# Substitutions in a nanobody designed against FliK

The target is flagellar hook-length control protein FliK from Myxococcota, possibly a single domain of it.

Target sequence: MTWGKISHGAVPGVDEVGCSVGSFYCNAYTGDTSCMTSLPILCVKLDGSPKPSGLYTDFYNGWVGGNIATTQPVPGTWLTSQAAADQLCASYFGAGWQMAEFHHSGGGWDWYAYGNVRSDTKFWVRISDQPANCWNP

Starting nanobody (VHH), numbered sequentially along the chain: EVQLVESGGGLVQAGESLRLSCAASGSTSGIIIMGWYRQPPGKQREGVAAIDLGGYRKYAESVKGRFAISKANAKNTVYLQMNSLRPEDTAVYYCKVRALLTYYWGQGTQVTVSS

Here is the predicted structure of the unmutated complex.
């Protein structure tokens, strides 16, 4: 499945990423983008950082407690497992970086992180409880 | 510019069921998430259930297996089926939607569950 950048600057240095970008909306149940497509991987490093002062979060769009970055585009067919995807993130950004997951904030289909990722494309993200990943469609 | 009207609240006995409805009107084409929140007497408002545009659902742990959220896209209406009601489910239930980056609230509907 894929996400995009929803907004930047709800507080300084913070992105919101998620399902709804312009006219696009994700499909968390079965996926939304052909795995033959090359897209960046959305990677996250979870560090337990506290929610920034002044950031509004809701039942379903929480603070992730970390930083995000995007790889160069990769074909969805390279995402053969969670371990393979996480290793790609670690190879790009270092130890502790992993593929971003739908529920990482404890919420759902969007969340906040430190970062300023690109806004011109969608990103590969994973979901732990649905067959919406390129390795389990 | 989205207006939300809740209905279906009332007084019921423990173990019974209710179905809440929330009808959205106005500029509804931008709605991406619809949800239910509740405020128990003397407590803070809390999230209960939400459903997104694609039909993915989230529930609070206290209601999983008892409550079911659904939507009728043609009517811009979200429903909350509340089964096996308990006295602790007593609250004002609010509908909330996200349209793009803006949030809208309903006025609320009272649910009272007697033991």
């Amino acid at each position: 499945m894929t996400w995009g950048k929803i907004s930047h600057g709800a507080v300084p240095g913070v992105d919101e990423v998620g399902c709804s970008v312009g006219s696009f909306y994700c499909n968390a149940y079965t996926g939304d983008t052909s795995c033959m497509t090359s897209l960046p991987i959305l990677c996250v490093k979870l560090d337990g950082s506290p929610k920034p002062s002044g950031l509004y979060t809701d039942f379903y769009n929480g603070w992730v407690g970390g930083n995000i970055a995007t790889t160069q585009p990769v074909p969805g067919t390279w995402l053969t497992s969670q371990a393979a995807a996480d290793q790609l993130c670690a190879s790009y950004f270092g130890a502790g970086w992993q593929m971003a997951e739908f529920h990482h904030s404890g919420g759902g289909w969007d969340w906040y992180a430190y970062g300023n990722v690109r806004s011109d494309t969608k990103f590969w993200v994973r979901i732990s409880d649905q067959p919406a990943n390129c390795w389990n469609p | 510019e989205v207006q939300l009207v809740e209905s279906g609240g009332g007084l019921v006995q423990a173990g019974e069921s209710l179905r809440l409805s929330c009808a959205a009107s106005g500029s509804t084409s931008g709605i991406i998430i619809m949800g239910w929140y509740r405020q128990p007497p003397g407590k803070q408002r809390e999230g209960v259930a939400a459903i997104d545009l694609g039909g993915y659902r989230k529930y609070a742990e206290s209601v999983k297996g008892r409550f079911a959220i659904s939507k009728a896209n043609a009517k811009n209406t979200v429903y909350l089926q509340m089964n096996s009601l308990r006295p602790e489910d007593t609250a004002v239930y609010y509908c909330k939607v996200r349209a793009l980056l803006t949030y809208y609230w309903g006025q609320g509907t009272q649910v009272t569950v007697s033991s």

All structures and changes in binding described here are computed rather than measured.

## Trial 1: I32L and L101F

The predicted consequence of I32L with L101F is weakened binding. In the starting binder, Ile32 in CDR1 rests against target Ser20 and Tyr25, while Leu101 in CDR3 only grazes target Ile6 and Glu16. The variant cannot be placed reliably, so its contacts are unknown. Both substitutions preserve hydrophobicity, which suggests a problem of shape. The starting design remains the parent sequence, the best so far and the basis for the next trial.

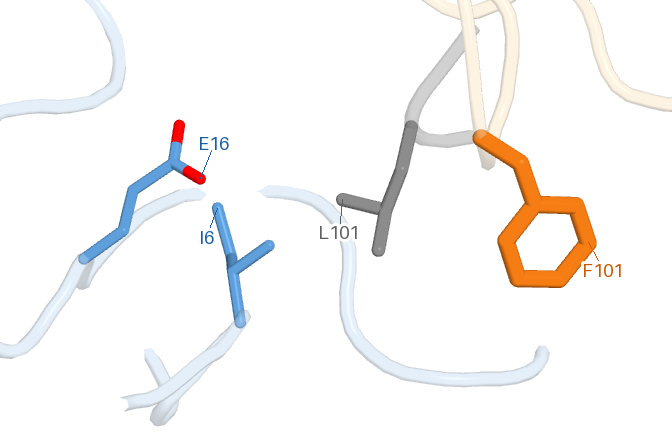
L101F near target Ile6 and Glu16, overlaid on the parent pose, with the old side chain gray, the new one orange and target residues blue. Here and below, any dashes link polar atoms that lie close in one sampled model; the text goes by what most predictions agree on, which may be fewer bonds.

## Trial 2: I51W and Y103L

For I51W with Y103L, the model expects binding to fall sharply. Binder Tyr103 lies against target Tyr56 and hydrogen-bonds to target Asn61, whereas binder Ile51 hardly reaches target Trp109. No dependable pose emerges for the variant. Leucine lacks tyrosine's ring and hydroxyl, and tryptophan may crowd CDR2, so either could be responsible. Neither is kept.

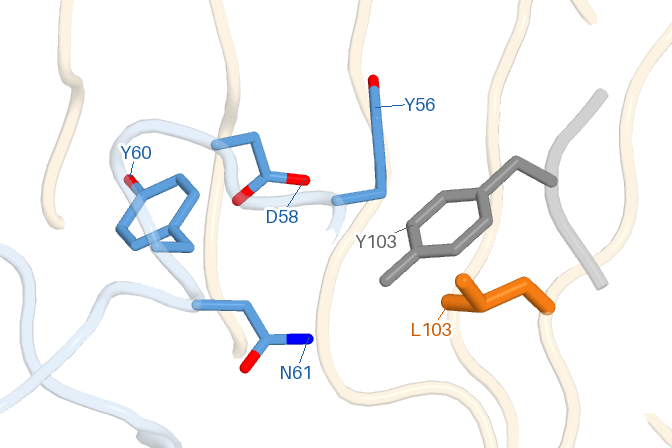
Y103L with target Tyr56, Asp58, Tyr60 and Asn61.

## Trial 3: I32M and R98L

The binder bearing I32M and R98L is predicted to underperform the parent sequence. Binder Arg98 forms salt bridges with target Glu16 and Asp110, which leucine cannot do. Methionine puts a more flexible chain where binder Ile32 meets target Ser20 and Tyr25. Lost charge pairing is a plausible cause, but the new pose is uncertain and the effects cannot be separated. The parent sequence stands.

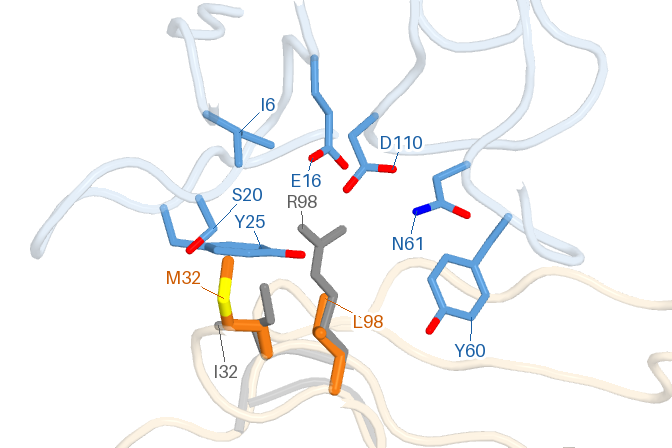
I32M and R98L overlaid on the parent pose, near target Glu16, Ser20, Tyr25 and Asp110.

## Trial 4: D52E and G54L

D52E and G54L together result in weaker predicted binding. In the binder's CDR2, Asp52 hydrogen-bonds to target Tyr25 and sits against both that ring and target Trp109. Binder Gly54 skims target Tyr25 and Tyr29. Both replacements are larger, and losing glycine restricts the backbone, so the loop may fit less well, though there is no trustworthy pose to confirm it. Both are dropped.

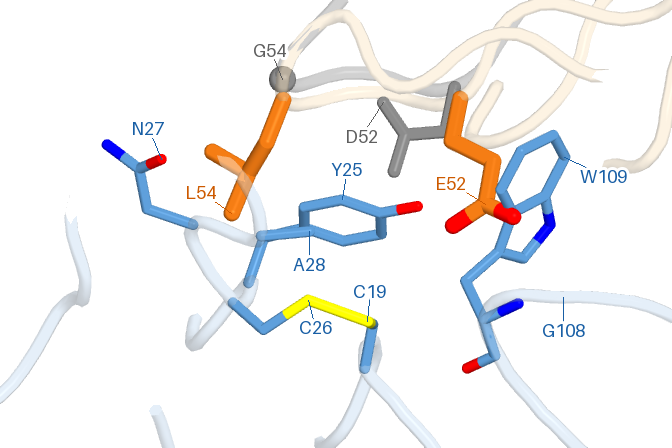
D52E and G54L overlaid on the parent pose, near target Tyr25, Asn27 and Trp109.

## Trial 5: I33V and A50P

With I33V and A50P, binding is expected to drop steeply. Both positions face an aromatic patch: binder Ile33 contacts target Tyr60 and Trp109, and binder Ala50 contacts target Phe59 and Trp109. The variant's placement is unresolved. Valine may cover less of the patch, while proline removes a backbone hydrogen-bond donor and could distort the start of CDR2. The parent sequence is unchanged.

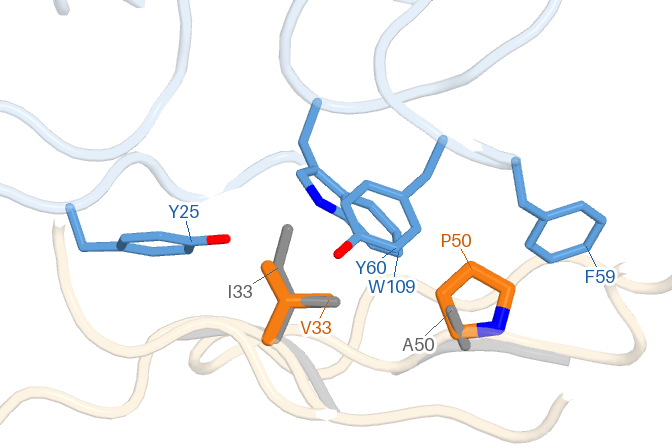
A50P and I33V overlaid on the parent pose, with target Tyr25, Phe59, Tyr60 and Trp109.

## Trial 6: Y56V and Y59W

The binder carrying Y56V and Y59W fares worse than the parent sequence in the prediction. Binder Tyr56 nestles among target Ala28, Tyr29, Phe102, Trp109 and Ile127, and hydrogen-bonds to target His103 and Asp129. Binder Tyr59 only brushes target Phe59. Valine is probably too short and nonpolar to serve this pocket, but without a reliable pose, a cost from the tryptophan is also possible. Neither is retained.

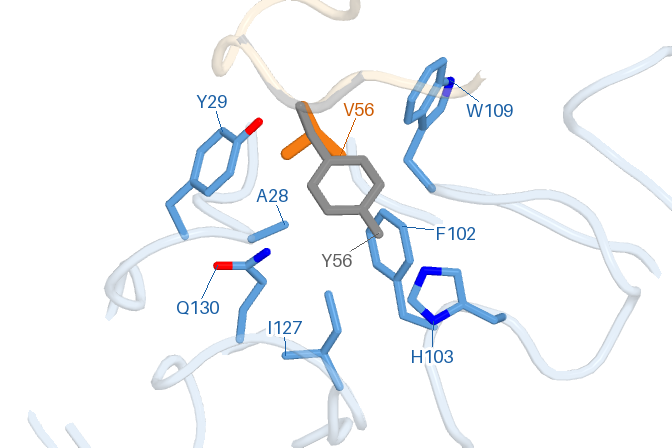
Y56V overlaid on the parent pose, near target Tyr29, Phe102, His103, Trp109 and Ile127.

## Trial 7: A50I and R98H

The computed effect of A50I with R98H is weakened binding. Isoleucine adds bulk where the binder's small Ala50 fits against target Phe59 and Trp109. Histidine, shorter than arginine and mostly neutral, is a poorer partner for target Glu16 and Asp110. Crowding and lost charge are both inferences, since the variant has no clear pose. The pair is discarded.

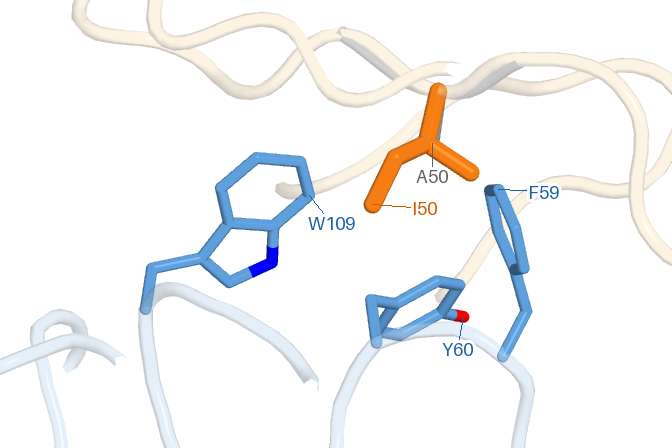
A50I overlaid on the parent pose, with target Phe59, Tyr60 and Trp109.

## Trial 8: Y56A and K96R

For Y56A with K96R, the model expects binding to fall. Alanine strips binder position 56 of the side chain that reaches target His103 and Asp129. Binder Lys96 forms a salt bridge with target Asp58 and a hydrogen bond with the target's own Tyr56; arginine keeps the charge but changes its geometry. The new contacts cannot be established, and the parent sequence stays.

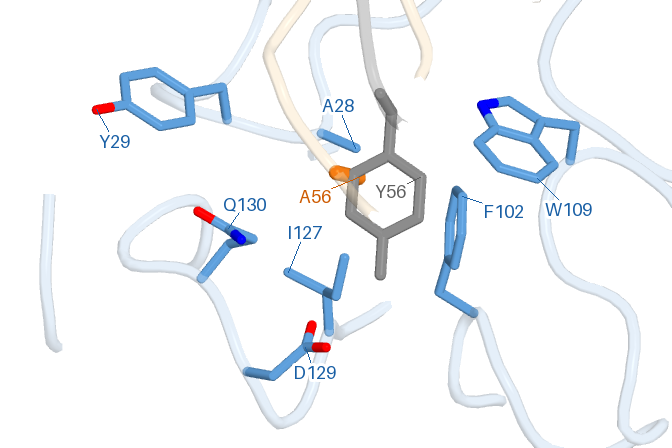
Y56A with target Tyr29, Phe102, Trp109, Ile127 and Asp129.

## Trial 9: G54F and Y56N

The binder with G54F and Y56N is predicted to trail the parent sequence. Phenylalanine puts a large ring where binder Gly54 lightly meets target Tyr25 and Tyr29. Asparagine can form hydrogen bonds but may stop short of target His103 and Asp129. The modelled pose is too uncertain to test either idea, and neither substitution goes forward.

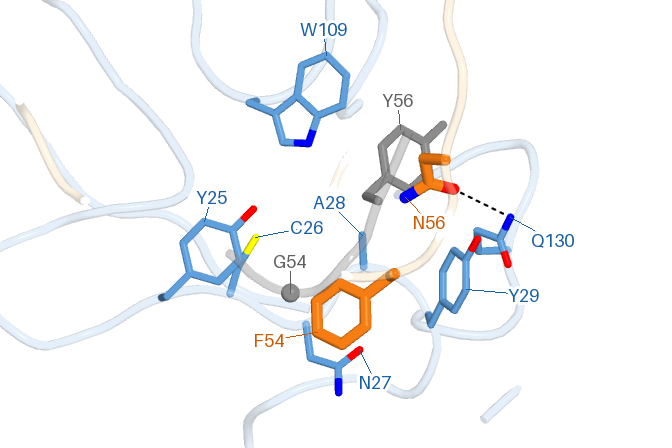
Y56N and G54F with target Tyr25, Ala28, Tyr29 and Trp109.

## Trial 10: Y56K and L100G

The predicted consequence of Y56K with L100G is strengthened binding. Binder Lys56 gives up the tyrosine's extensive packing and makes only glancing contact with target Tyr29, His103 and Asp129. Binder position 100 has no persistent target contact before or after, so the contacts do not explain the gain.

Unlike valine, alanine or asparagine, lysine can carry a positive charge toward target Asp129, and glycine may let CDR3 settle differently. Either could contribute. Both enter the new parent sequence.

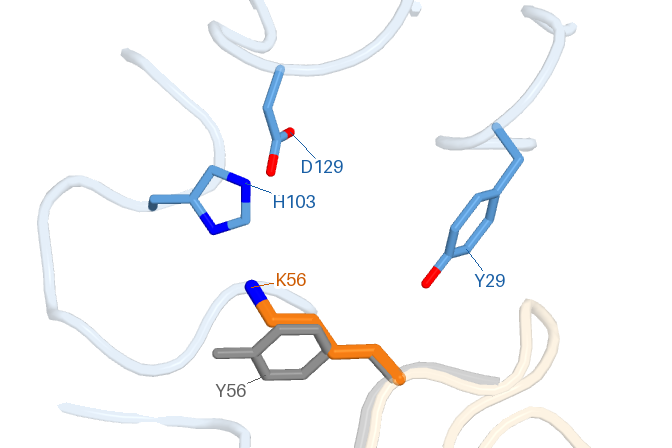
Y56K with target Tyr29, His103 and Asp129, the previous binder overlaid on the new pose.

## Trial 11: K58D and G100V

With K58D and G100V, the model expects a large fall in binding. Binder Lys58 lies along target Phe59 and Tyr60 and hydrogen-bonds to the backbone of target Gly106. Aspartate offers neither the long aliphatic stem nor the donor group. Binder Gly100 has no lasting target contact, but valine could constrain its loop. The variant yields no reliable pose and is set aside.

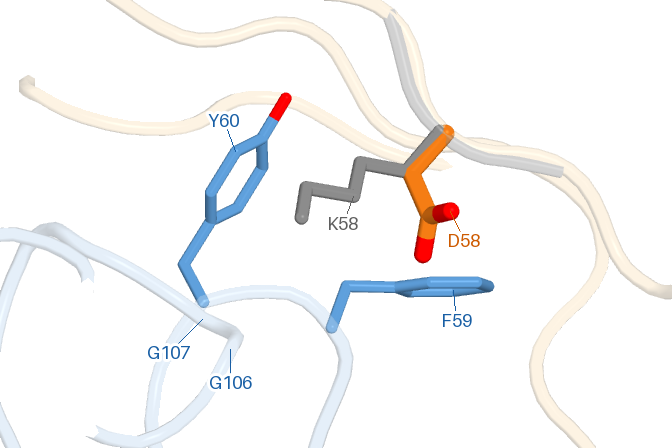
K58D overlaid on the parent pose, with target Phe59, Tyr60, Gly106 and Gly107.

## Trial 12: I51W and G55Y

The binder bearing I51W and G55Y is predicted to fall far behind the parent sequence. Binder Ile51 makes no consistent target contact, and binder Gly55 just grazes target Tyr29, so there is little direct contact to lose. The variant cannot be positioned with confidence, but the large rings may disrupt the shape of CDR2. I51W again accompanies a large loss, though it is not tested alone. Neither is kept.

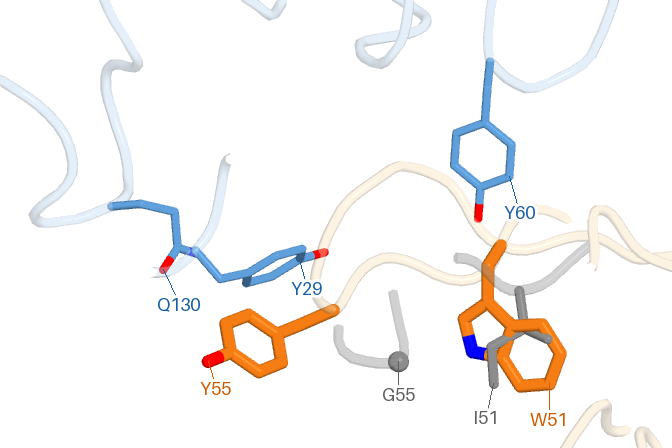
G55Y and I51W overlaid on the parent pose, with target Tyr29, Tyr60 and Gln130.

## Trial 13: L53W and R98H

L53W and R98H together lead to weaker computed binding. Where binder Leu53 only brushes target Tyr25, Trp53 presses against target Asn27, Tyr29 and Trp109. The pose shifts, bringing binder Ile32 onto target Trp109 and giving binder Gly54 a backbone hydrogen bond to target Tyr29.

However, the salt bridge from binder Arg98 to target Asp110 dwindles to a faint contact with histidine. The added packing apparently does not make up for it, and the parent sequence stands.

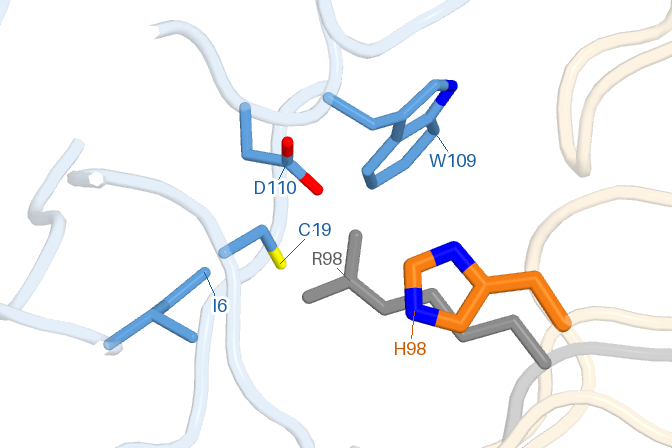
R98H with target Ile6, Cys19, Trp109 and Asp110.

## Trial 14: G30D and L101F

For G30D with L101F, the model expects binding to rise sharply. Binder Leu101 scarcely reaches target Ile6, whereas Phe101 settles against target Ile6, Cys19 and Ser20. Binder Asp30 lightly touches target Ser20 and Val21, where glycine has no stable contact. Elsewhere, binder Ile32 gains packing with target Val21 and Trp109, binder Gly54 gains a backbone hydrogen bond to target Tyr29, and binder Asp52 loses its packing against target Trp109.

The broader ring plausibly suits this largely nonpolar patch. Yet L101F is also part of the predicted loss in trial 1, so its value may depend on keeping binder Ile32 or on the other substitutions now present. G30D and L101F both join the parent sequence.

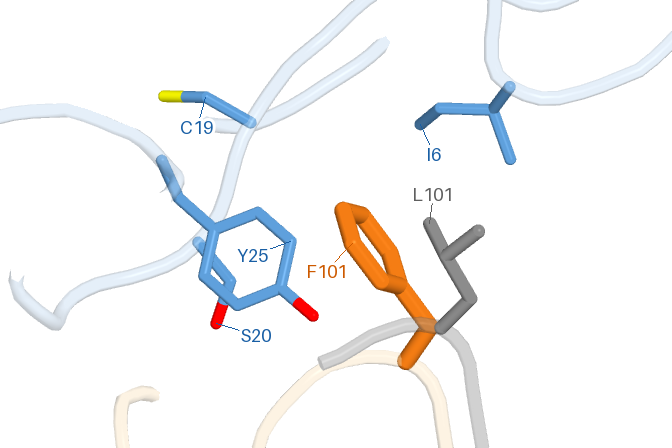
L101F with target Ile6, Cys19, Ser20 and Tyr25.

## Trial 15: R98G and F101H

The binder carrying R98G and F101H greatly underperforms the parent sequence in the prediction. Binder Arg98 pairs with target Asp110 and hydrogen-bonds to the backbone of target Cys19, and glycine removes that side chain entirely. Histidine puts a smaller, more polar ring where binder Phe101 covers target Ile6, Cys19 and Ser20. No credible pose results, perhaps because neighboring CDR3 anchors are disturbed together. Both are dropped.

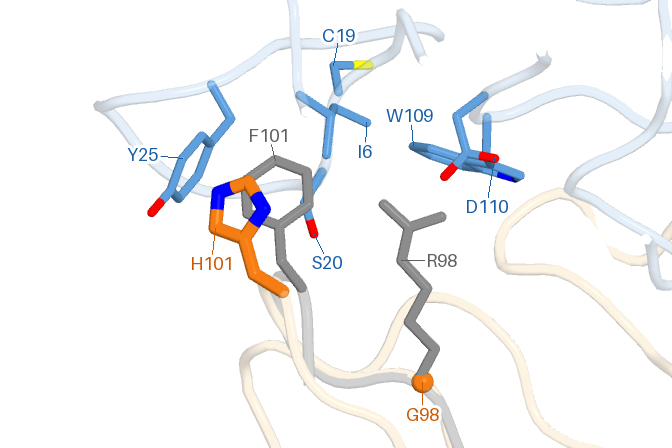
F101H and R98G overlaid on the parent pose, near target Ile6, Cys19, Ser20 and Asp110.

## Trial 16: L53I and K58R

The modelled consequence of L53I with K58R is weakened binding. Binder Ile53 keeps leucine's contacts with target Tyr29 and Trp109. Binder Arg58 retains lysine's packing against target Phe59 and Tyr60 and its hydrogen bond to the target backbone at Gly106, and also bonds to the backbone at Gly107. Binder Asp52 regains packing with target Trp109. These contacts do not account for the loss, and the parent sequence is retained.

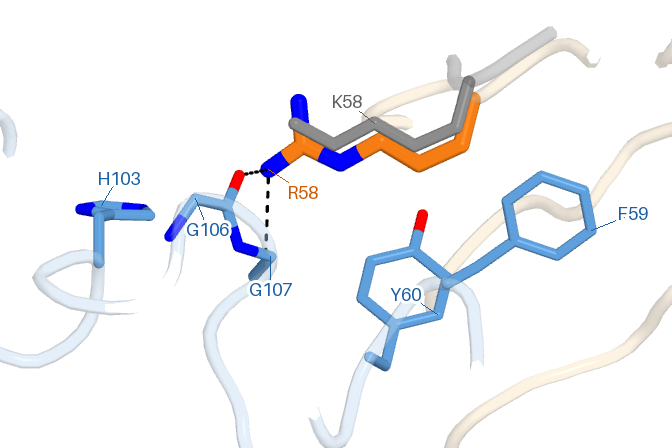
K58R with target Phe59, Tyr60, His103, Gly106 and Gly107.

## Final design: G30D, Y56K, L100G and L101F

The best design overall comes from trial 14. It is predicted to bind far better than the start, and its modelled interface is moderately confident.

Final sequence: EVQLVESGGGLVQAGESLRLSCAASGSTSDIIIMGWYRQPPGKQREGVAAIDLGGKRKYAESVKGRFAISKANAKNTVYLQMNSLRPEDTAVYYCKVRAGFTYYWGQGTQVTVSS

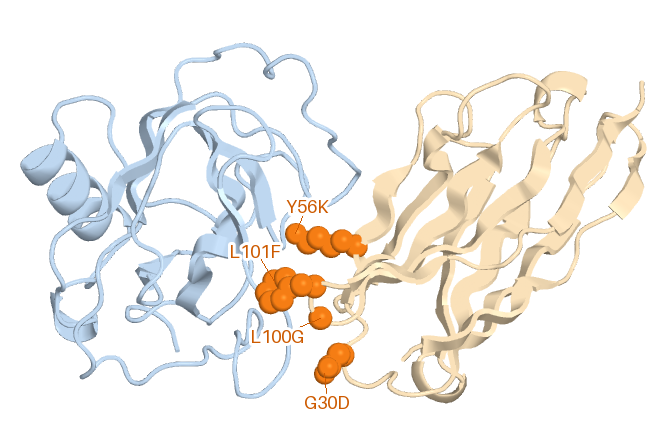
The final complex, with the target pale blue, the binder pale orange and side chains that differ from the start as orange spheres.

## What the target wants from a binder

The predictions favor long, positively charged side chains facing the target's aspartates. In the final model, binder Lys56, Lys96 and Arg98 form salt bridges with target Asp129, Asp58 and Asp110, respectively.

They also favor close packing on the target's aromatic patch of Phe59, Tyr60 and Trp109, supplied by the binder's aliphatic Ile32, Ile33 and Leu53, small Ala50, aromatic Tyr37 and long Lys58. Binder Asp52 adds hydrogen bonds there. Binder Phe101 lays a nonpolar ring over target Ile6, Cys19 and Ser20, while binder Gly54 and Gly100 make backbone hydrogen bonds to target Tyr29 and Ser20, respectively.

In the binder, the predictions disfavor removing the positive charge at 98, reversing it at 58, short side chains at 56, proline or isoleucine at 50, and added bulk at 51, 54 or 55. Because every substitution is tested in a pair, these preferences are inferences about individual positions, and extra contacts alone do not ensure better predicted binding.